# Side-chain changes in a minibinder against a Limibacter nuclease-like protein

Target, a PD-(D/E)XK nuclease-like domain-containing protein from Limibacter armeniacum: MLKVNYKIITMPEEDYRHLPALSNSDLTVAKHLLAGIPHNKPMAAFRFGRAVHMCLLEPERWKHHAQTTDTETALKVELLANAARQNEALVKLLAKCYTRKEQVVLWQDPITGIDCKARIDLLRERQLVADLKTTRVASLEGFISDAERFDYDRQMAFYGMAIQPKRYLLAGTSKKKLGSVYFISLAQDDHFILRGKQKVAAIIRALQKQPAVLRQVLEARNP

Starting minibinder, 64 residues: MLLKLLANNPDDFKAFLKVIKEQKKDYADENGNMTEESRKEFKQELKELFRYFVALMRARERSR

Co-folded model of the target and the binder:
């Protein structure tokens, strides 16, 4: 069995984004480039999701950030986050003192040698990886459909390369029905996770074979 | 009283009205029209939105 050596570090998000390593969002760009499909990142939705994560996971950082955020956006973020905090399961997850939040994880893929990075919302080494999502759907069935459409299986499997958790948890906070939170809880041998592992491996192997594409992906996110 | 809370937070209430307008787009077509079912759903969501807004404003007043 190959051992994956990894490091868990606390660092500013801006520093994380400039690290010269492959992230889950880079896997999405790579997927599109390898398929010859234009990649369009919806920046407004991306920024909103980041703000909600900050408000839920890093409330003191959010307080500072909100000072430079327009009033309407800040209110919508705070409404969503505070409504989500009334969900009993989510509150228990966030309140657990052994769960590390917004940690940067660095590792090298042992097969290809490609350096990888992740900023994981919630983790407990060897036990849990959890990711918080904002979603436009109003049902669990809709959130499961989102998970299929947006490759959440790939994302969770990517994080699992390093953390090797017993369980994976996706928590979707609904923008359409505030206060509703949908949970997808998966064991490490679930088909969803195994499929995600196949997706990760396919992209990483393709990037190993096409170093120019890998370089393009890593350089595309630099300012 | 609700009126006092709104009076103490006028800029936040103005922003809240804009949030309601944006939220309404999830229940209406591109022309702003709603089916009867969507209108009922939006009314229910509007009640929850306002409840969360009031709770948020009260929390902010407690932290001042």
């Amino acid at each position: 069995m190959l051992k994956v050596n990894y490091k868990i570090i606390t660092m500013p998000e801006e520093d994380y984004r400039h690290l010269p390593a492959l992230s889950n969002s880079d896997l999405t760009v790579a997927k599109h480039l390898l398929a010859g499909i234009p990649h369009n990142k919806p920046m407004a939705a991306f920024r909103f999701g980041r703000a909600v994560h900050m408000c839920l996971l890093e409330p003191e950082r959010w307080k500072h950030h909100a000072q430079t955020t327009d009033t309407e956006t800040a209110l919508k973020v705070e409404l969503l986050a505070n409504a989500a905090r009334q969900n009993e399961a989510l509150v228990k997850l966030l309140a657990k003192c052994y769960t590390r939040k917004e940690q940067v994880v660095l590792w090298q893929d042992p097969i290809t040698g490609i350096d990888c990075k992740a900023r994981i919302d919630l983790l407990r080494e060897r036990q849990l990886v959890a990711d918080l999502k904002t979603t436009r759907v109003a049902s669990l069935e809709g959130f499961i459909s989102d998970a299929e459409r947006f490759d959440y299986d790939r994302q969770m499997a990517f994080y699992g390369m390093a953390i090797q958790p017993k369980r994976y948890l996706l928590a979707g906070t609904s923008k359409k029905k505030l206060g509703s939170v949908y949970f997808i809880s998966l064991a490490q041998d679930d088909h969803f996770i195994l499929r995600g592992k196949q997706k990760v491996a396919a992209i990483i192997r393709a990037l190993q074979k096409q170093p120019a594409v890998l370089r393009q992906v890593l350089e595309a996110r630099n300012p | 009283m609700l009126l006092k809370l709104l009076a103490n937070n006028p800029d936040d209430f103005k922003a809240f009205l804009k949030v309601i307008k944006e939220q309404k787009k999830d229940y209406a077509d591109e022309n702003g029209n709603m089916t009867e079912e969507s209108r009922k759903e939006f009314k229910q969501e509007l009640k929850e939105l306002f409840r969360y807004f009031v709770a948020l404003m009260r929390a902010r007043e407690r932290s001042r």

The site combines a helical face of the target, spanning T71 to Q86, with a lysine-rich loop at K175 to G179 and nearby R136. The binder meets it with helices 2 and 3. Nothing here was assayed, and all structures and binding effects are model predictions.

Each round applies one or more substitutions to the parent, the best design up to that point. Substituted positions always belong to the binder.

## The helical face and its margins

Round 1 combines D11->E, F16->W and Y52->F, and modeling suggests much looser binding than the parent's. The variant cannot be placed reliably on the target. In the parent, D11 only grazes target T71, F16 rests against target L75 and L79, and Y52 contacts target A83, Q86 and L178. The larger indole or the missing hydroxyl could disturb this fit, but their effects cannot be separated.

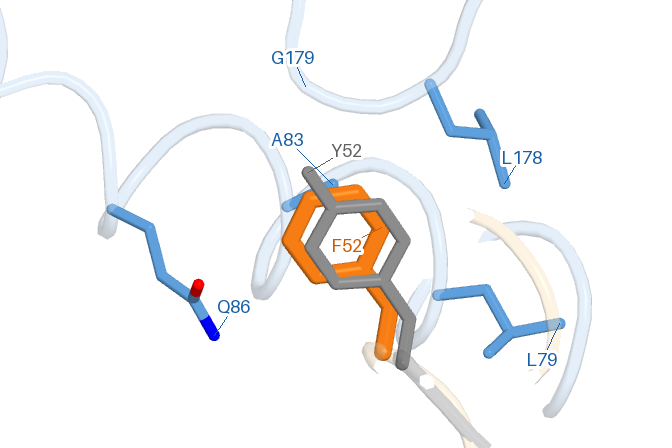
Y52->F near target L79, A83, Q86 and L178, with the old side chain gray, the new one orange and target residues blue, as in all close-ups. In every panel, a dashed line is a polar contact in that particular model; the text follows the consensus of the predictions, so the two can differ.

In round 2, the variant with D26->E, F53->Q and R60->S is predicted to perform far worse than the parent. Its binding mode is uncertain. D26 lies at the fringe, near target R136 and K176, whereas F53 covers target L75 and R60 forms a salt bridge with target E78. Removing both a hydrophobic contact and a charge pair is a plausible cause.

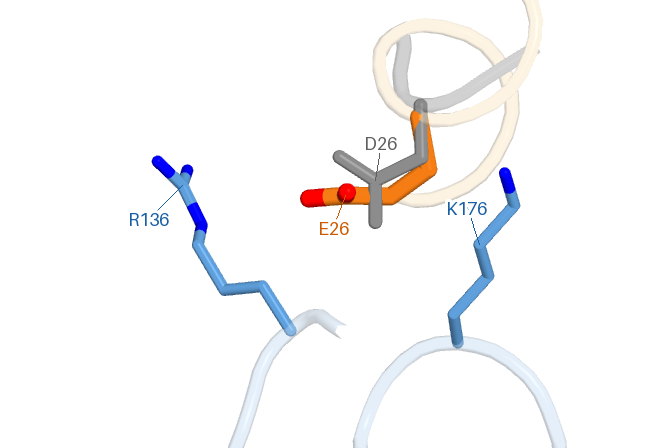
D26->E beside target R136 and K176, with the variant laid onto the parent's pose.

With D12->E and A55->Q in round 3, the computed complex strengthens, and this variant becomes the parent. Position 12 stays peripheral to target T71 and L75. A55 has no consistent partner, but the longer Q55 hydrogen-bonds to target Q86. That amide pairing may explain the gain, although neither substitution is tested alone.

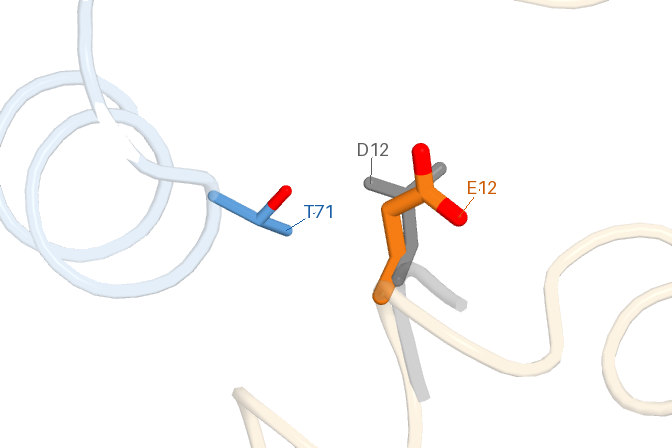
D12->E next to target T71.

Round 4 introduces L56->I, which loosens binding in the model. Isoleucine keeps leucine's contacts with target E78 and L79 and adds N82. Elsewhere, binder V19 gains contact with L79 as F16 loses it, and binder Q23 and Y27 lose hydrogen bonds to the target K176 backbone. Branching nearer the main chain may shift how the binder sits. The parent is retained.

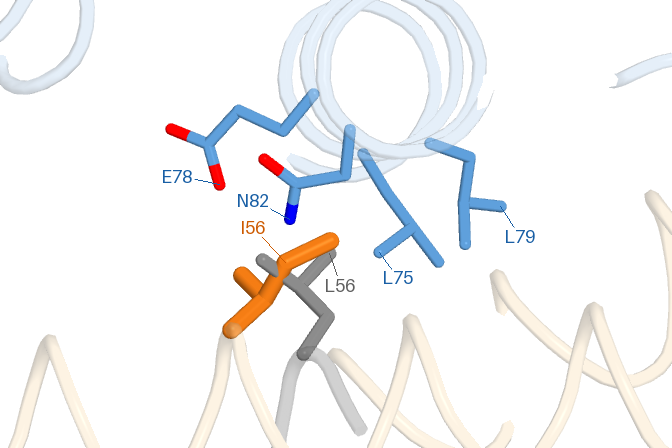
L56->I among target L75, E78, L79 and N82.

The D11->Q variant of round 5 is predicted to perform on par with the parent and is not adopted. Both side chains merely brush target T71, so the charge here seems to matter little.

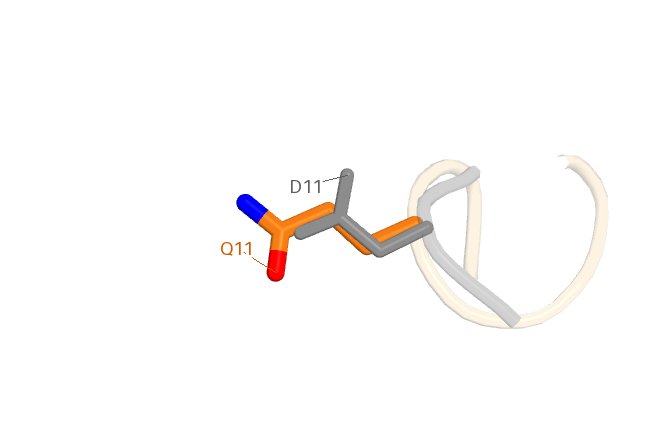
D11->Q, with no target residue close enough to be drawn.

Owing to E22->L in round 6, the modeled complex strengthens, and the substitution is kept. E22 forms a salt bridge with target K76 but also lies near the like-charged target E72. Leucine has no persistent target contact, while binder K18 now pairs with E72. Relief of repulsion apparently outweighs the lost salt bridge.

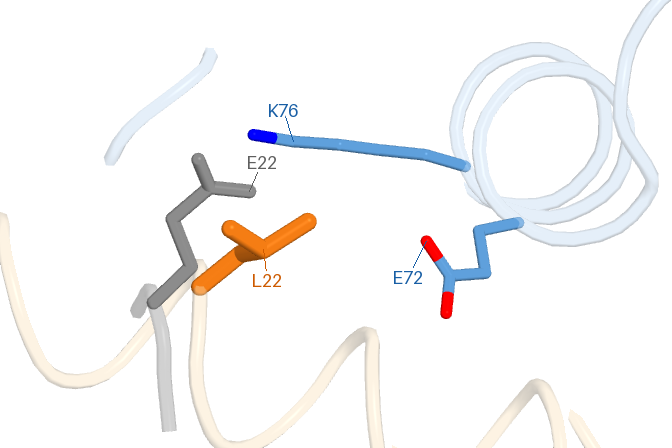
E22->L near target E72 and K76.

Round 7 pairs F16->R with Q55->E, and the prediction is far looser binding. No dependable arrangement emerges. In the parent, F16 lies against target L79, and Q55 hydrogen-bonds to target N82 and Q86. Arginine would bring charge into a hydrophobic patch, and glutamate lacks the amide's hydrogen-bond donor, so either could be responsible.

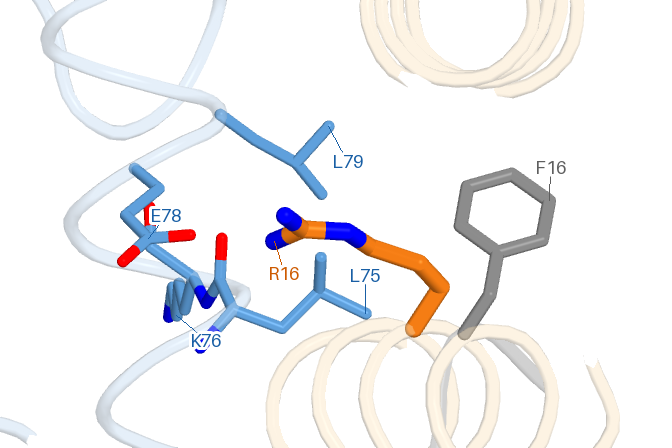
F16->R near target L75, K76, E78 and L79, with the variant superimposed on the parent's pose.

## Between the helical face and the loop

In round 8, the E45->Q and Y52->E variant is expected to bind far worse than the parent. Q45 preserves the contact with target K177 and the hydrogen bond to the L178 backbone. E52 still touches target A83 and hydrogen-bonds to Q86, but lacks the tyrosine's contact with L178. The salt bridge from binder K18 to target E72 also disappears. Losing the ring that spans helix and loop is the likelier cause, though it is not isolated.

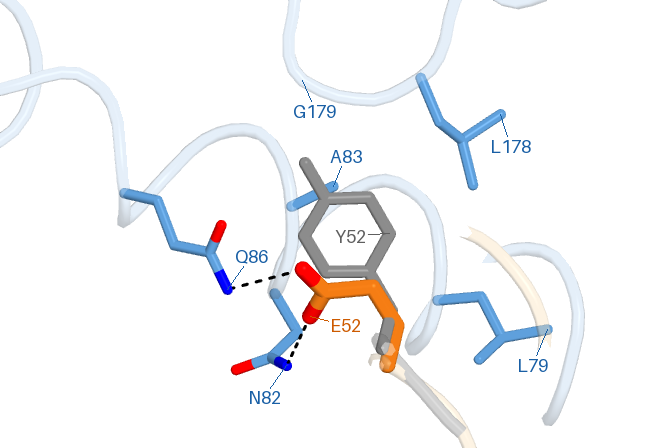
Y52->E among target L79, N82, A83, Q86 and L178.

Round 9 tests L56->I on the parent that now carries L22, and the computed complex weakens greatly. Leucine sits against target E78 and L79, whereas the isoleucine variant has no trustworthy placement to inspect. The direction agrees with round 4.

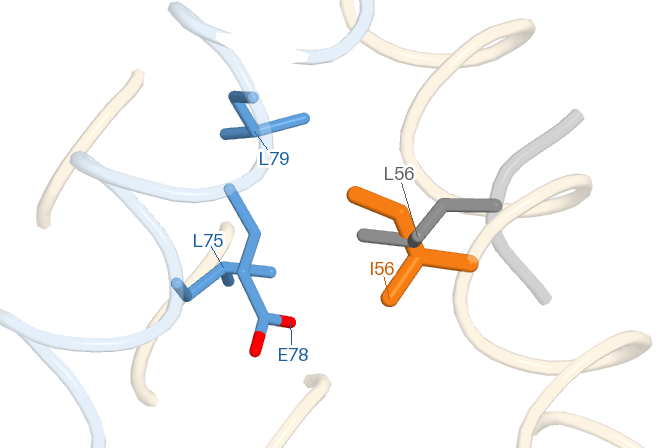
L56->I beside target L75, E78 and L79.

Modeling of round 10 suggests that A15->G with Y27->R loosens binding sharply. The docking is again unresolved. In the parent, A15 nestles against target T71 and E72, and Y27 lies along target K176 and hydrogen-bonds to its backbone. Glycine removes a methyl group and tends to destabilize helices, while arginine brings positive charge to an already basic loop. Both may contribute.

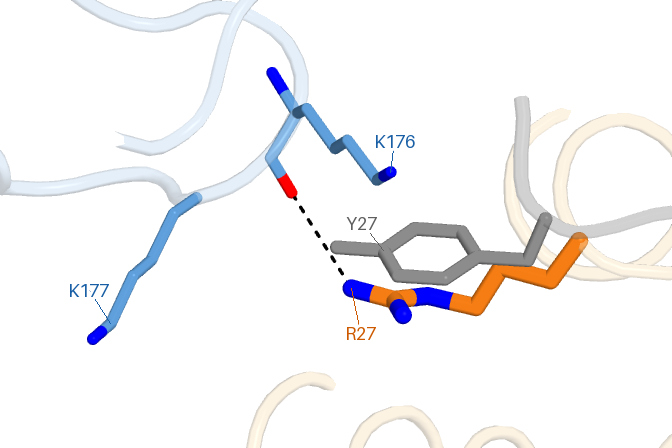
Y27->R near target K176 and K177.

The round 11 variant, with Q23->H and L56->I, is predicted to outperform the parent and replaces it. Q23 hydrogen-bonds to the backbone of target K175 and K176. H23 keeps only the K176 bond but also rests against that residue. I56 adds target N82 to its E78 and L79 contacts, and the salt bridge between binder K18 and target E72 is lost. Since L56->I alone fares badly on this same parent, histidine makes the difference here, perhaps by steadying the loop contact. Whether isoleucine helps alongside it is unknown.

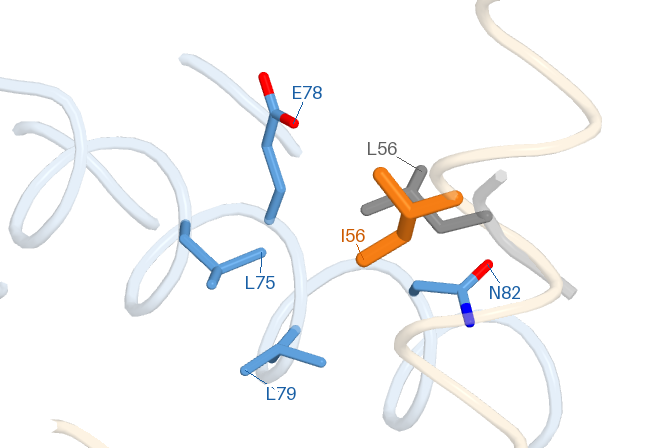
L56->I facing target L75, E78, L79 and N82.

## The outer surface and the K176 contacts

With K4->A and K43->E in round 12, the modeled complex weakens, and the parent stands. Neither position, in helix 1 and helix 3 respectively, engages the target before or after. The contacts do not explain this result.

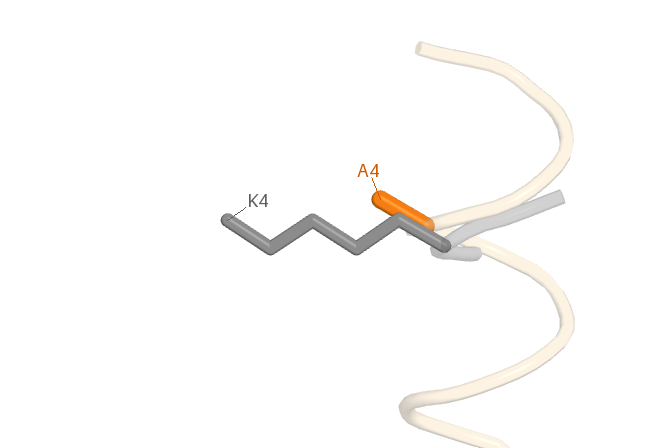
K4->A, with no target residue within drawing range.

Round 13 combines H23->K, Y27->F and E45->Q, and the model indicates much looser binding. K23 hydrogen-bonds to the backbone of target K175 and K176 but lacks histidine's close fit against K176. F27, without a hydroxyl, loses its backbone bond and only skims K176, while Q45 keeps the contacts of E45. Binder L49 gains target L79, but Y52 loses target L178 and Q55 its bond to target Q86. A poorer hold on the loop probably contributes.

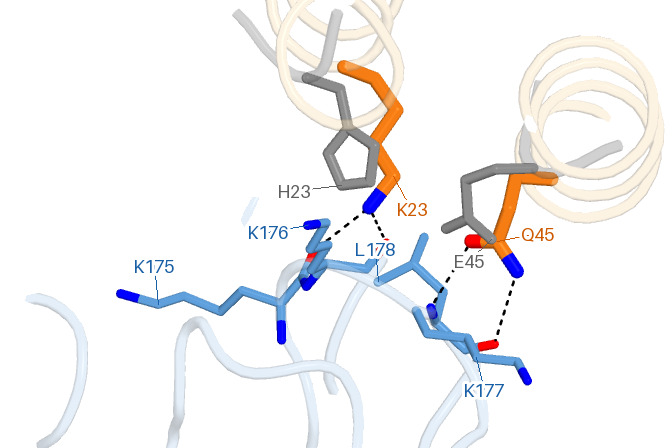
H23->K and E45->Q along target K175, K176, K177 and L178.

In round 14, the variant with V19->I, Q44->E and S63->A is predicted to bind better and becomes the parent. V19 touches only target K76, whereas I19 also reaches E72, L75 and L79. Positions 44 and 63 stay clear of the target. Fuller coverage of the helical face by one extra carbon is the most direct explanation, but the other substitutions may share the credit.

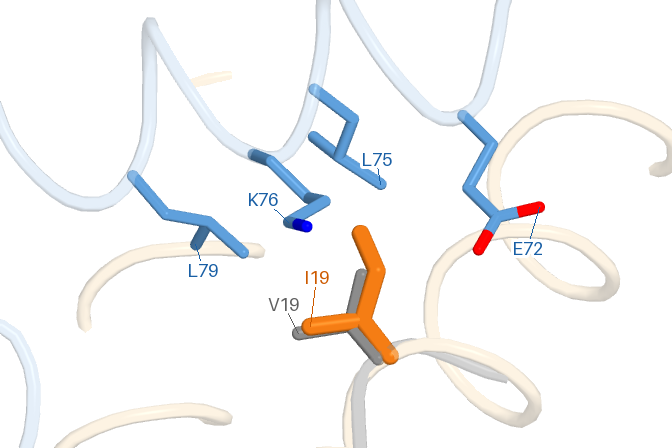
V19->I against target E72, L75, K76 and L79.

## The E78 region and the loop edge

With H23->K and R60->L in round 15, the computed complex weakens greatly. K23 again trades histidine's snug contact with target K176 for a backbone bond to K175, and L60 abandons the salt bridge to target E78. Binder I56 gains target L75, but F16 loses target L79, and D26 and Y27 lose their hydrogen bonds to K176. Both ends of the interface suffer, so neither substitution can be singled out.

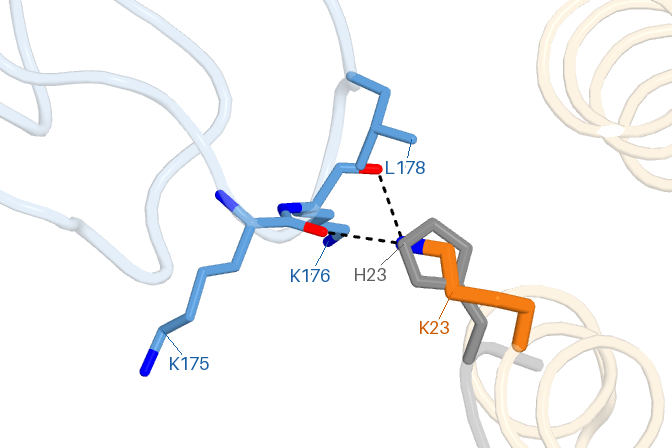
H23->K near target K175, K176 and L178.

Round 16 introduces K18->E, E45->K and I56->R, for which modeling suggests far looser binding. The complex has no well-defined geometry. In the parent, K18 contacts target E72, E45 contacts target K177 and L178, and I56 contacts target E78, L79 and N82. The two charge reversals would put like charges together, and arginine would place a charge beside L79.

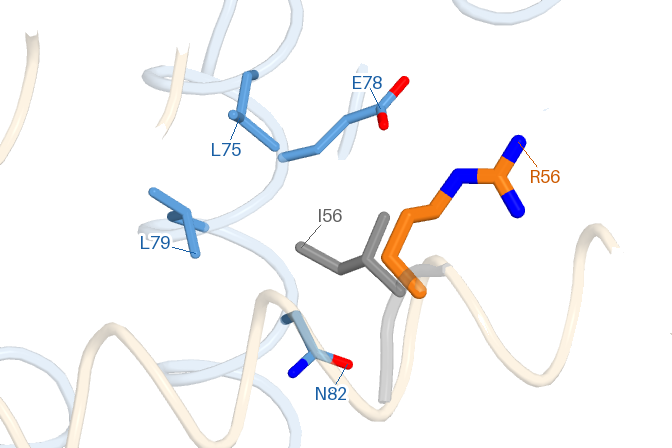
I56->R near target L75, E78, L79 and N82, with the variant overlaid on the parent's pose.

The I56->Y variant of round 17 is predicted to perform far worse than the parent. Tyrosine touches target L75 and E78 but gives up L79 and N82. Binder Q55 loses its bond to N82 and R60 its salt bridge to E78, although D26 gains one with target R136. The ring appears too bulky to fit without displacing its neighbors' contacts.

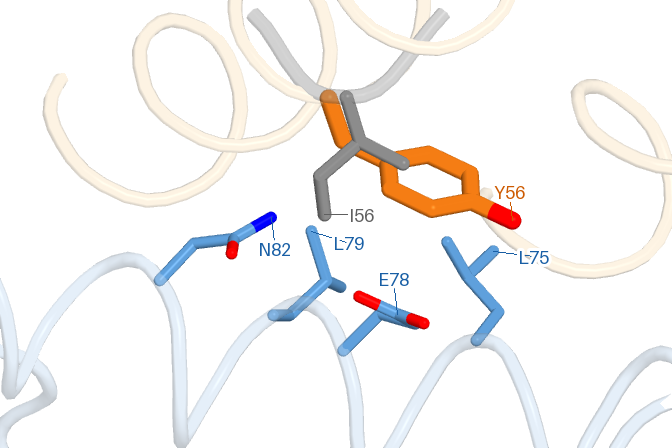
I56->Y among target L75, E78, L79 and N82.

Owing to Y27->V in round 18, the modeled complex weakens sharply. Valine hardly reaches target K176 and has no hydroxyl to bond to its backbone. Binder H23 and D26 also lose their hydrogen bonds to K176, and A15 loses target T71. New binder contacts, from K18 to target E72, H23 to L178 and Y52 to N82, do not compensate. Y27 seems to support the whole set of loop interactions.

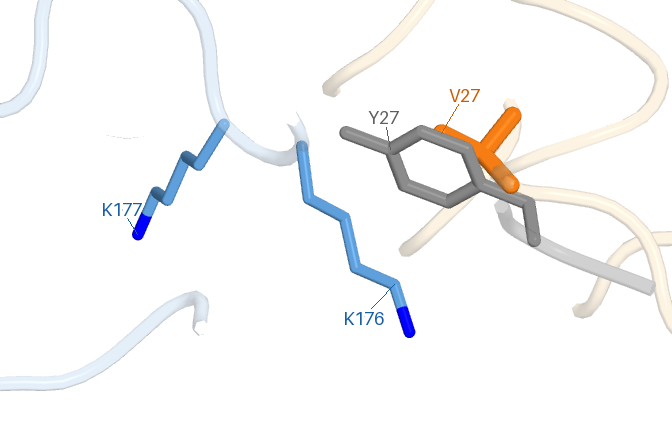
Y27->V beside target K176 and K177.

## What the target favors

The best design comes from round 14 and carries D12->E, V19->I, E22->L, Q23->H, Q44->E, A55->Q, L56->I and S63->A. It is predicted to bind far better than the starting design, with a confidently modeled interface.

Final sequence: MLLKLLANNPDEFKAFLKIIKLHKKDYADENGNMTEESRKEFKEELKELFRYFVQIMRARERAR

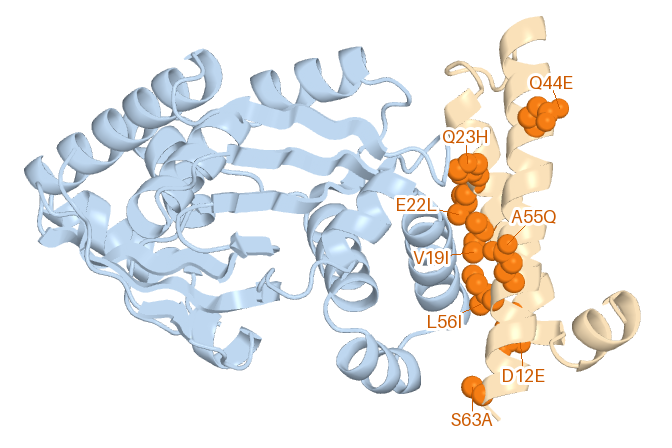
The final complex, with the target pale blue, the binder pale orange and side chains that differ from the start as orange spheres.

On the helical face, the predictions favor hydrophobic cover of target L75 and L79 by binder F16, I19, F53 and an aliphatic residue at 56, with small A15 against T71 and E72. Tyrosine at 56 is disfavored, and isoleucine there appears in an improved design only alongside H23. Around this patch, the favored design pairs binder Q55 with target N82 and Q86, and R60 with E78. It keeps K18 near target E72 and has no acid at 22.

At the loop, the predictions favor side chains that both lie against the target and bond to its backbone: binder H23 and Y27 at K176, supported by D26, and E45 at K177 and L178. Binder L49 covers L178, and Y52 links that residue to the helical face. The clearest change to avoid is replacing Y27 with a short nonpolar side chain. Variants that add positive charge near the loop, put charge into the hydrophobic patch or remove R60 also fare poorly in the model, though each carries other substitutions as well.